# Mutating a minibinder against an Acinetobacter ABM domain

An asparagine near the end of a target helix stood out at this site, as the starting binder made hydrogen bonds to both its side chain and its backbone. The target was an ABM domain-containing protein from Acinetobacter nectaris, and the binder was an 81-residue minibinder. All structures were computer models, and every effect on binding was predicted from them, not measured.

Target sequence: MINIIATIAFDQSEIQRAQEKLQRMLLPSRAEKGNIQYLLYQDQTEKGCFVFYEIWENLNAFEQHKESSHFCQLIEYVNEHAKHVDIKQLSSLDV

Starting binder: SIEEEVRALQARVEAASTAEDVLEAFEALSKLKVKMAGYGSRFVDDQLEMNVSLKRKARDLIAASGGGEDAERLRAALRRN

A model of the two together, with the target as the first chain:
């Protein structure tokens, strides 16, 4: 399993539009083959900060996600509007 | 390896602090993108992360400088990236 934490931050003036753009990822991504989980969170204090939590069956599924039209459209928006992006691939330490 | 080149560029982007550092990093990223295209989407998130970081650094340097040739070069880089 591939676990992804993607943190994307925006200026305060862009929060509403950013939220709408990020929310559009949810249903198409959950419909992809190999998607196990696709969740979006907003920081309760830093309202411009958003977090995706994703679980993909394998690396190929995640790489196909990054080729999707909805991912490519989001990347264009993020490149133009985000002030910070951090994407981590994580291993579980759960026992 | 391509992974080593990506990691080296990530470190270079993180360390970038001057206008010249940022401009050179934009150019290095542009050249590495050609190689990364041979690997499909594998490095798309790394590209995005580095590009957004360089754009933030460029804007901060422009704001701090008050103008000049370096600021104009940074603005041109922002328009291209």
């Amino acid at each position: 399993m591939i676990n992804i934490i993607a943190t994307i931050a925006f200026d305060q003036s862009e929060i509403q539009r950013a939220q709408e753009k990020l929310q559009r990822m949810l249903l198409p991504s959950r419909a992809e083959k190999g998607n196990i989980q696709y969740l979006l969170y907003q920081d309760q204090t830093e309202k411009g900060c958003f977090v995706f939590y994703e679980i993909w069956e394998n690396l190929n599924a995640f790489e196909q996600h990054k080729e999707s039209s909805h991912f490519c459209q989001l990347i264009e928006y993020v490149n133009e509007h985000a002030k910070h992006v951090d994407i981590k691939q994580l291993s579980s330490l759960d026992v | 390896s391509i992974e080593e080149e990506v990691r080296a560029l990530q470190a270079r982007v993180e360390a970038a602090s001057t206008a010249e550092d940022v401009l050179e990093a934009f150019e290095a990223l542009s050249k590495l993108k050609v190689k990364m295209a041979g690997y499909g989407s594998r490095f798309v998130d790394d590209q995005l992360e580095m590009n957004v970081s360089l754009k933030r650094k460029a804007r901060d340097l422009i704001a701090a400088s008050g103008g000049g040739e370096d600021a104009e070069r940074l603005r041109a880089a922002l328009r291209r990236n």

That asparagine was the target's Asn79. The binder's third helix lay across the target's helical residues from Glu63 to Asn79 and its strand from Lys83 to Ile87. Each design was built on and compared with the reference, the best design up to that point. All mutations were in the binder.

## Glu49 to Lys and Leu78 to Ile

Glu49 lay against the target's Val85 and Asp86, close to the latter's like charge, and hydrogen-bonded to the Ile87 backbone. The binder's Leu78, in its fourth helix, had no lasting target contact. The pair's predicted effect on binding was strongly favorable, and this design became the reference.

Lys49 formed a salt bridge with Asp86, while Ile78 stayed off the interface. Turning repulsion into attraction was the likely cause, though neither mutation was tested alone.

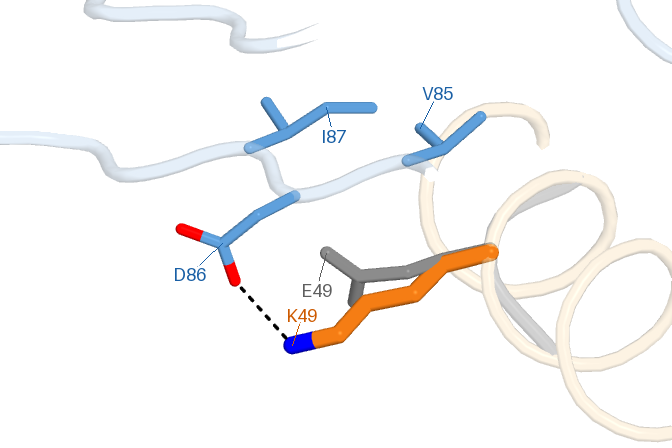
Glu49 to Lys beside Val85, Asp86 and Ile87, with the old side chain gray, the new one orange and target residues blue. Throughout, dashed lines are the polar contacts of just the one model drawn; the description keeps to bonds found in a majority of the models.

## Asp45 to Gln

Asp45 formed a salt bridge with the target's Lys66 and touched Ile87. With Gln in its place, predicted binding appeared essentially unaffected, and the reference stayed.

Gln45 rested against both residues without the salt bridge, and the binder's Val44 reached the target's Ile75. The negative charge seemed dispensable, perhaps offset by the added packing.

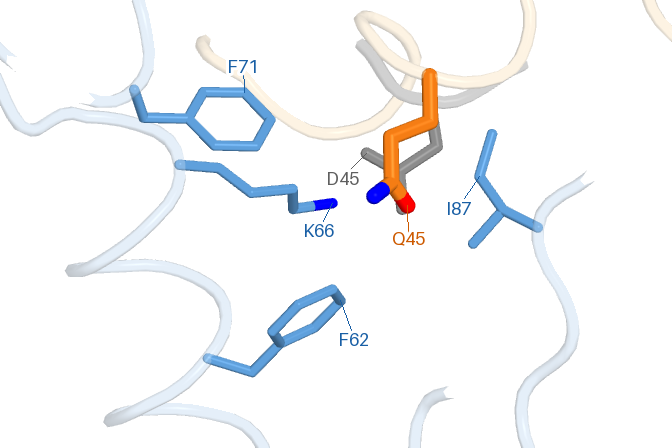
Asp45 to Gln among the target's Phe62, Lys66, Phe71 and Ile87.

## Leu48 to Phe

Leu48 nestled among the target's Ile75, Val78, Asn79 and Val85. Were the binder to take on Phe here, the predicted result would be a large loss of binding, so Leu was kept.

The complex could not be modelled reliably. A rigid ring was probably too bulky for this mostly aliphatic hollow.

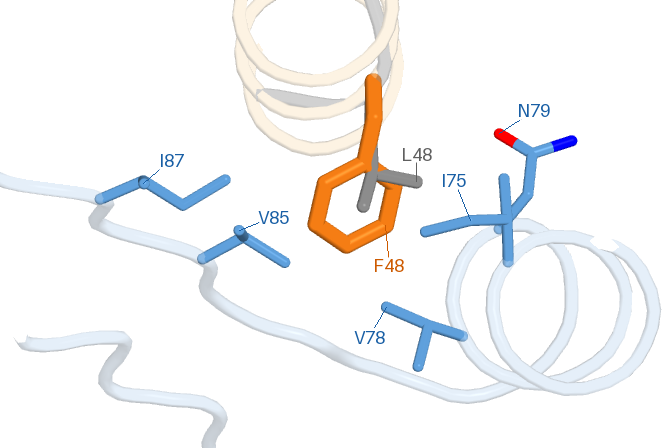
Leu48 to Phe, overlaid on the reference pose near the target's Ile75, Val78, Asn79 and Val85.

## Val52 to Phe and Asn81 to Tyr

Val52 sat against the target's Ala82, Lys83, His84 and Val85, and the backbone of the binder's Asn81 hydrogen-bonded to Asn79. This design was predicted to bind far more weakly than the reference and was dropped.

No dependable binding arrangement emerged. Phe52 may have crowded the strand, but Tyr81 could also have contributed.

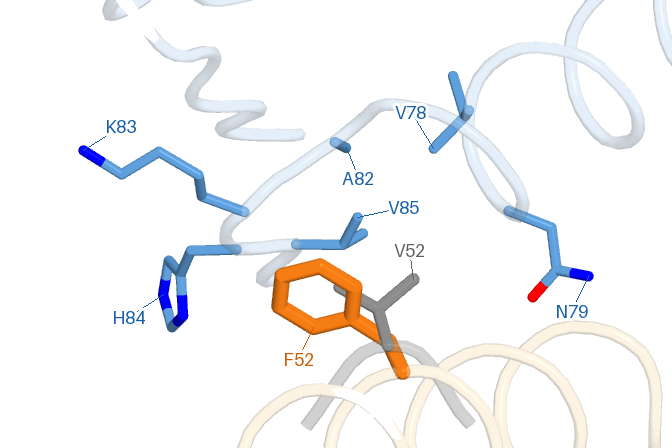
Val52 to Phe beside the target's Ala82, Lys83, His84 and Val85.

## Asp45 to Asn and Leu48 to Ile

Asp45 paired with the target's Lys66 and touched Ile87, while Leu48 spanned Ile75, Val78, Asn79 and Val85. The computed effect on binding was unfavorable, and neither mutation was kept.

Asn45 retained only Ile87, and Ile48 no longer reached Val85. Either loss could have mattered, since Asn, unlike the longer Gln, gave up Lys66 altogether.

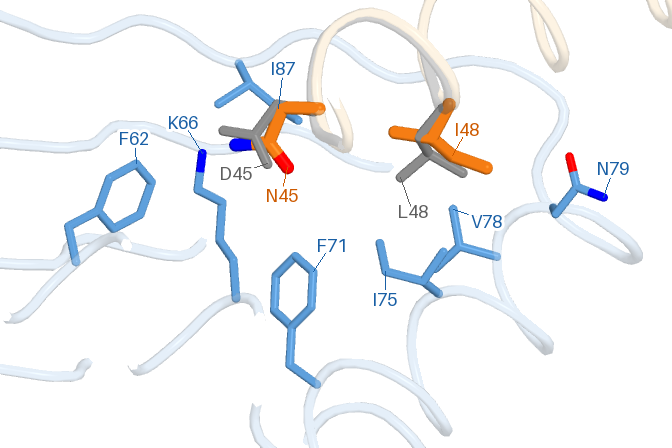
Asp45 to Asn and Leu48 to Ile, with the target's Lys66, Ile75, Val78, Asn79 and Ile87.

## Ser41 to Leu and Leu48 to Glu

Ser41 hydrogen-bonded to the target's Glu63 backbone and, through its own backbone, to Lys66. Leu48 filled the hollow by Ile75 and Val85. With both mutations present, predicted binding appeared greatly diminished, and the reference stood.

The binder's placement became uncertain. Burying a carboxylate among nonpolar groups is usually costly, and Leu41 also lacked serine's hydroxyl, so both were plausible causes.

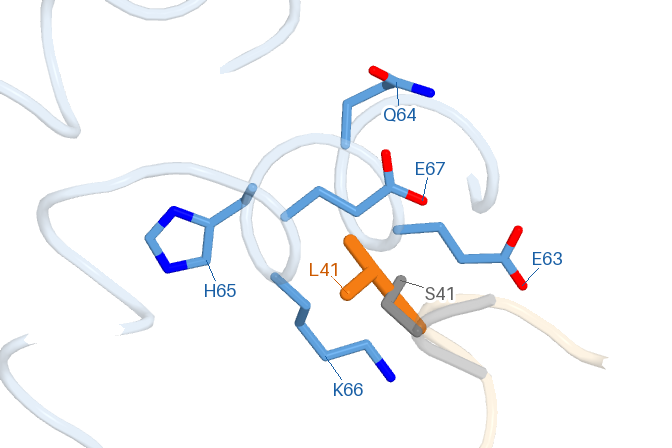
Ser41 to Leu, overlaid on the reference pose near the target's Glu63, Lys66 and Glu67.

## Val52 to Tyr

Val52 fitted against the target from Ala82 to Val85. Tyr here would be expected to bring a large loss of binding, and it was not adopted.

The model gave no trustworthy complex. Made alone, this mutation suggested that the strand left too little room for an aromatic ring.

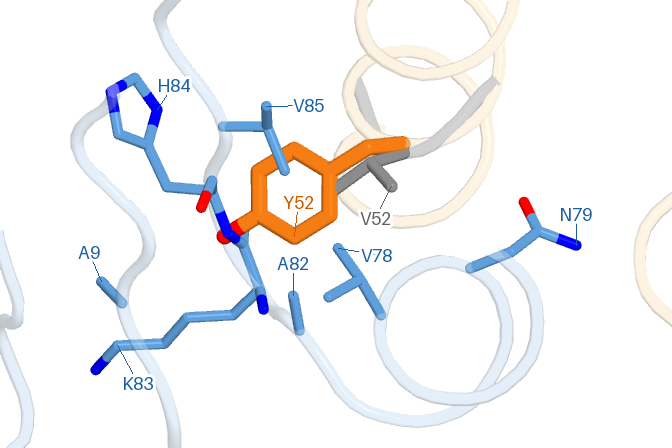
Val52 to Tyr, overlaid on the reference pose by the target's Ala82, Lys83, His84 and Val85.

## Lys55 to Val

In the reference, Lys55 hydrogen-bonded to the target's Asn79 backbone and formed a salt bridge with Glu80. The Val design was computed to bind far more weakly, so Lys stayed.

Its position on the target was unresolved. A short, nonpolar side chain could supply neither interaction, which probably removed an anchor.

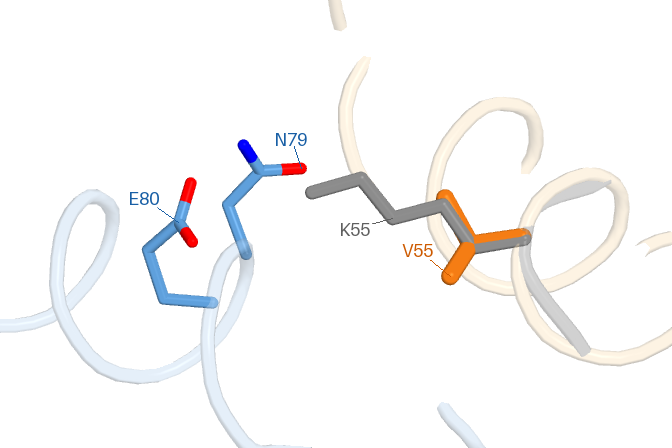
Lys55 to Val, overlaid on the reference pose beside the target's Asn79 and Glu80.

## Arg42 to Met and Val52 to Ile

The Arg42 backbone hydrogen-bonded to the target's Lys66, and Val52 covered Ala82 through Val85. The predicted effect on binding was strongly unfavorable, and the design was set aside.

Met42 only grazed Glu63 and Lys66, while Ile52 touched Asn79, His84 and Val85. The binder's Ser41 traded Lys66 for a hydrogen bond to Glu67, and Leu48 lost Val85. The helix seemed to have shifted, though either mutation could have moved it.

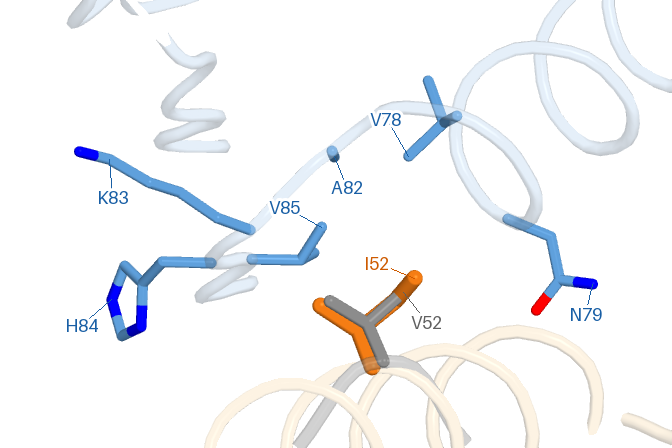
Val52 to Ile near the target's Asn79, Ala82, Lys83, His84 and Val85.

## Lys49 to Met and Val52 to Ala

Lys49 held the salt bridge to the target's Asp86, and Val52 lay along the same strand. In the presence of these mutations, modelled binding appeared much diminished, and both were discarded.

No reliable complex was found. Met removed the charge and Ala offered less packing surface, so the strand was probably held less well at both points.

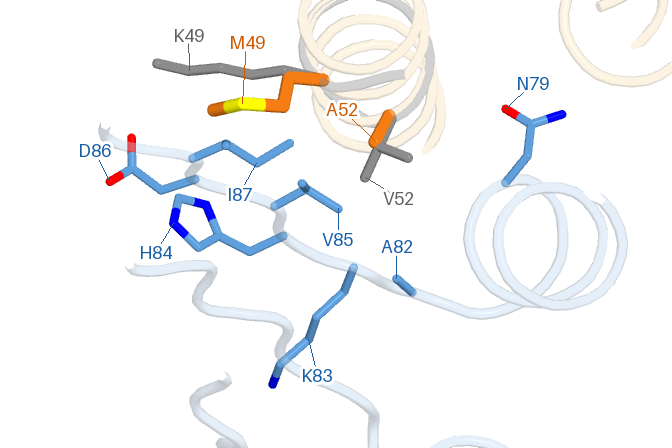
Lys49 to Met and Val52 to Ala, overlaid on the reference pose along the target's Lys83 to Ile87.

## Asp45 to Phe

Asp45 still paired with the target's Lys66 and touched Ile87. Were the binder to carry Phe here, the predicted result would be improved binding. This design became the reference.

Phe45 settled among Phe62, Lys66, Phe71 and Ile87. The binder's Val44 gained contact with Ile75, and Lys49 with Ile87. The salt bridges from positions 45 and 49 disappeared, as did Ser41's hydrogen bonds. Filling this aromatic pocket apparently outweighed those polar losses.

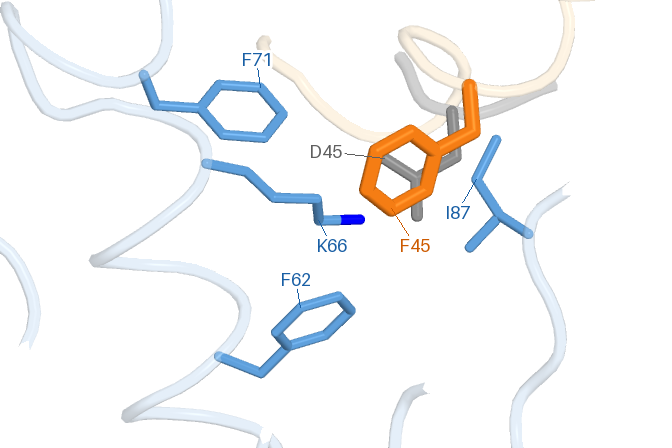
Asp45 to Phe among the target's Phe62, Lys66, Phe71 and Ile87.

## Arg42 to Ile and Leu48 to Val

Arg42 now only brushed the target's Lys66, while Leu48 kept its contacts with Ile75, Val78, Asn79 and Val85. This design was predicted to bind more weakly than the reference and was not retained.

Ile42 remained peripheral, and Val48 touched only Asn79. Valine was probably too short to fill the hollow, although its effect was not isolated.

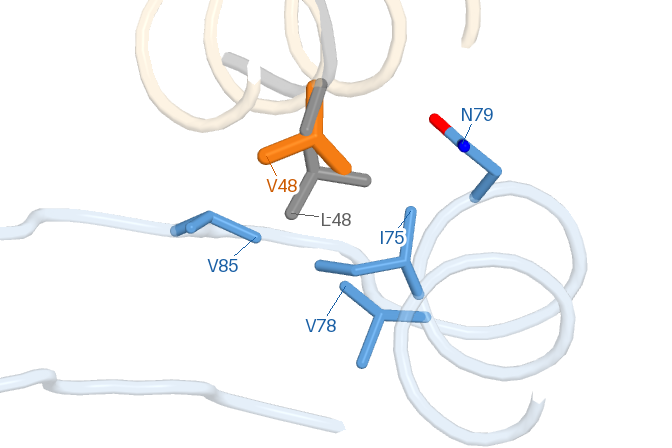
Leu48 to Val with the target's Ile75, Val78, Asn79 and Val85.

## Arg56 to Lys

Arg56 made glancing contact with the target's Lys83 and His84. The predicted effect of Lys on binding was about null, leaving the reference unchanged.

Lys56 just skimmed Lys83. Exchanging positive side chains at the rim evidently altered little.

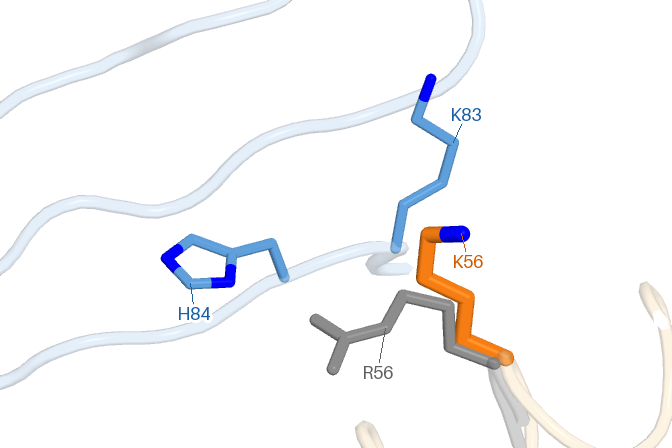
Arg56 to Lys near the target's Lys83 and His84.

## Ser41 to Asp

Ser41 rested against the target's Lys66. With Asp present, computed binding appeared diminished, so Ser stayed.

Asp41 formed a salt bridge with Lys66 but sat close to Glu63 and Glu67. The binder's Lys49 regained its bridge to Asp86, and Val44 lost Ile75. Repulsion from the glutamates likely outweighed the gains.

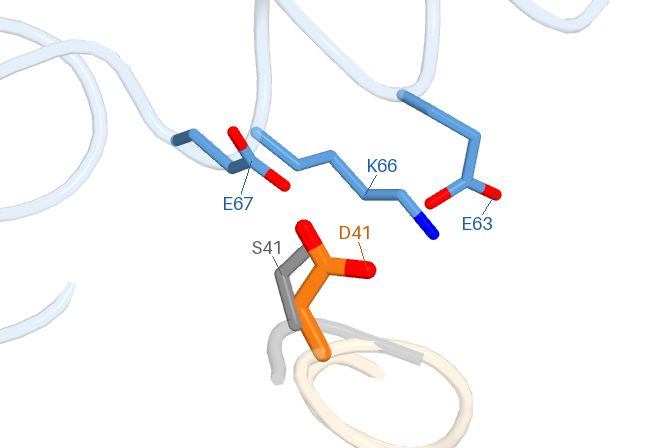
Ser41 to Asp among the target's Glu63, Lys66 and Glu67.

## Asn51 to Ser and Arg56 to Asp

Asn51 hydrogen-bonded to the target's Asn79, and Arg56 lay at the fringe of Lys83 and His84. Taking on both mutations would be expected to improve binding, and this design became the reference.

Ser51 preserved the hydrogen bond, Asp56 only grazed Lys83, and the binder's Val52 picked up Ala82. A smaller residue at 51 may have let the helix settle, or a negative charge may have suited the nearby Lys83. The contacts did not decide between them.

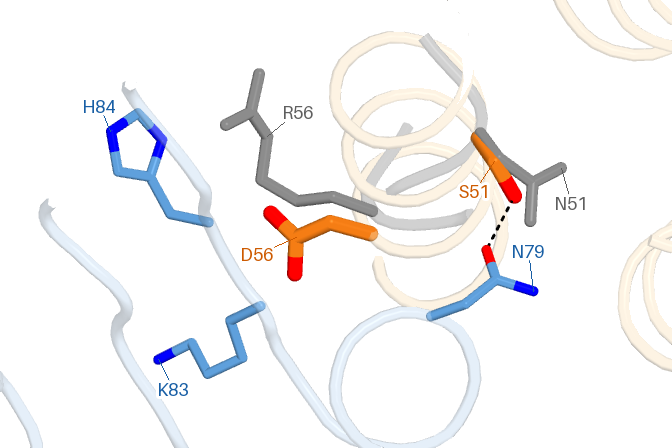
Asn51 to Ser and Arg56 to Asp, with the target's Asn79, Lys83 and His84.

## Val52 to Arg and Asp56 to Glu

Val52 contacted the target's Ala82 through Val85, and Asp56 lay just within reach of Lys83. This design was predicted to bind far more weakly than the reference and was dropped.

The complex could not be placed with confidence. Long, charged Arg in valine's snug spot seemed a likelier cause than the conservative change at the rim.

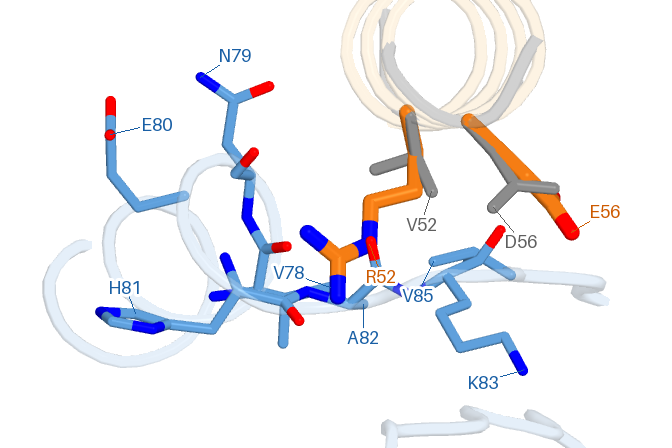
Val52 to Arg and Asp56 to Glu, overlaid on the reference pose near the target's Ala82, Lys83 and Val85.

## Lys55 to Arg

Lys55 engaged the target's Asn79 backbone and the charge of Glu80. The modelled effect of Arg on binding was unfavorable, and Lys was retained.

Arg55 kept both interactions, added a hydrogen bond to the Glu80 backbone and lay against both residues. These richer contacts did not explain the decline.

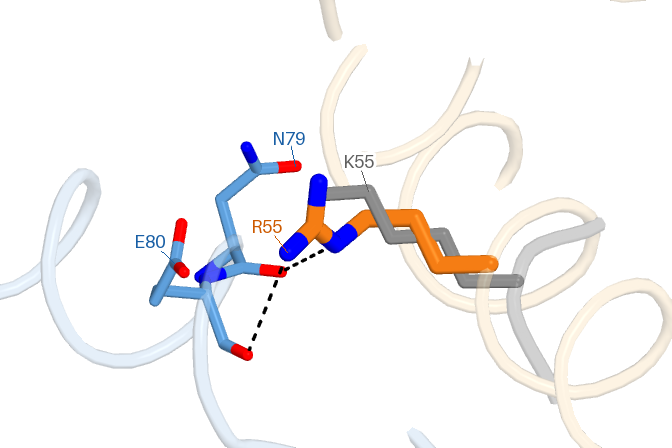
Lys55 to Arg beside the target's Asn79 and Glu80.

## What the predictions favored

The best design carried Phe45, Lys49, Ser51, Asp56 and Ile78. It was predicted to bind far better than the starting binder, with a confidently modelled interface.

Final binder: SIEEEVRALQARVEAASTAEDVLEAFEALSKLKVKMAGYGSRFVFDQLKMSVSLKDKARDLIAASGGGEDAERLRAAIRRN

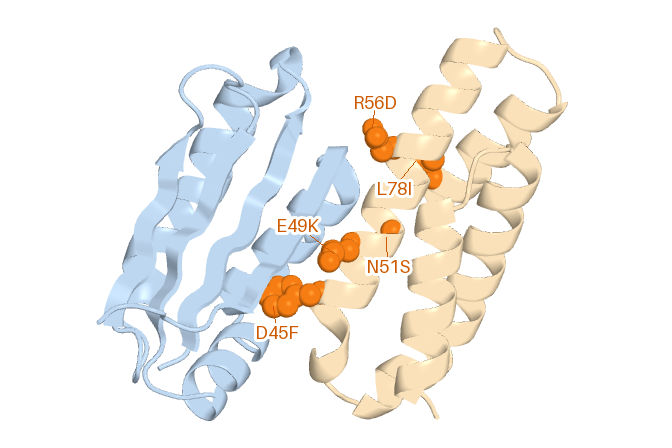
The whole final complex, with the target pale blue, the binder pale orange and the side chains that differ from the start as orange spheres.

The predictions favored a nonpolar core along the binder's third helix, with a different size at each position. The target's pocket of Phe62, Lys66, Phe71 and Ile87 suited an aromatic ring at 45, with the binder's Val44 also against Phe71. The hollow by the target's Ile75, Val78 and Val85 suited Leu48, and its strand suited the compact Val52. Every design that changed 48 or 52 fared worse, though only Phe48 and Tyr52 were tested alone.

Around this core, the models favored Lys49 opposite the target's Asp86, where the final design again showed a salt bridge, and Lys55 at Asn79 and Glu80. Ser51 and the backbone of the binder's Asn81 also hydrogen-bonded to Asn79, while position 56 tolerated either charge. The predictions argued against aromatic bulk at 48 or 52, replacing Lys55 even with Arg, and acidic side chains at 41 or 49, where the target was already negatively charged.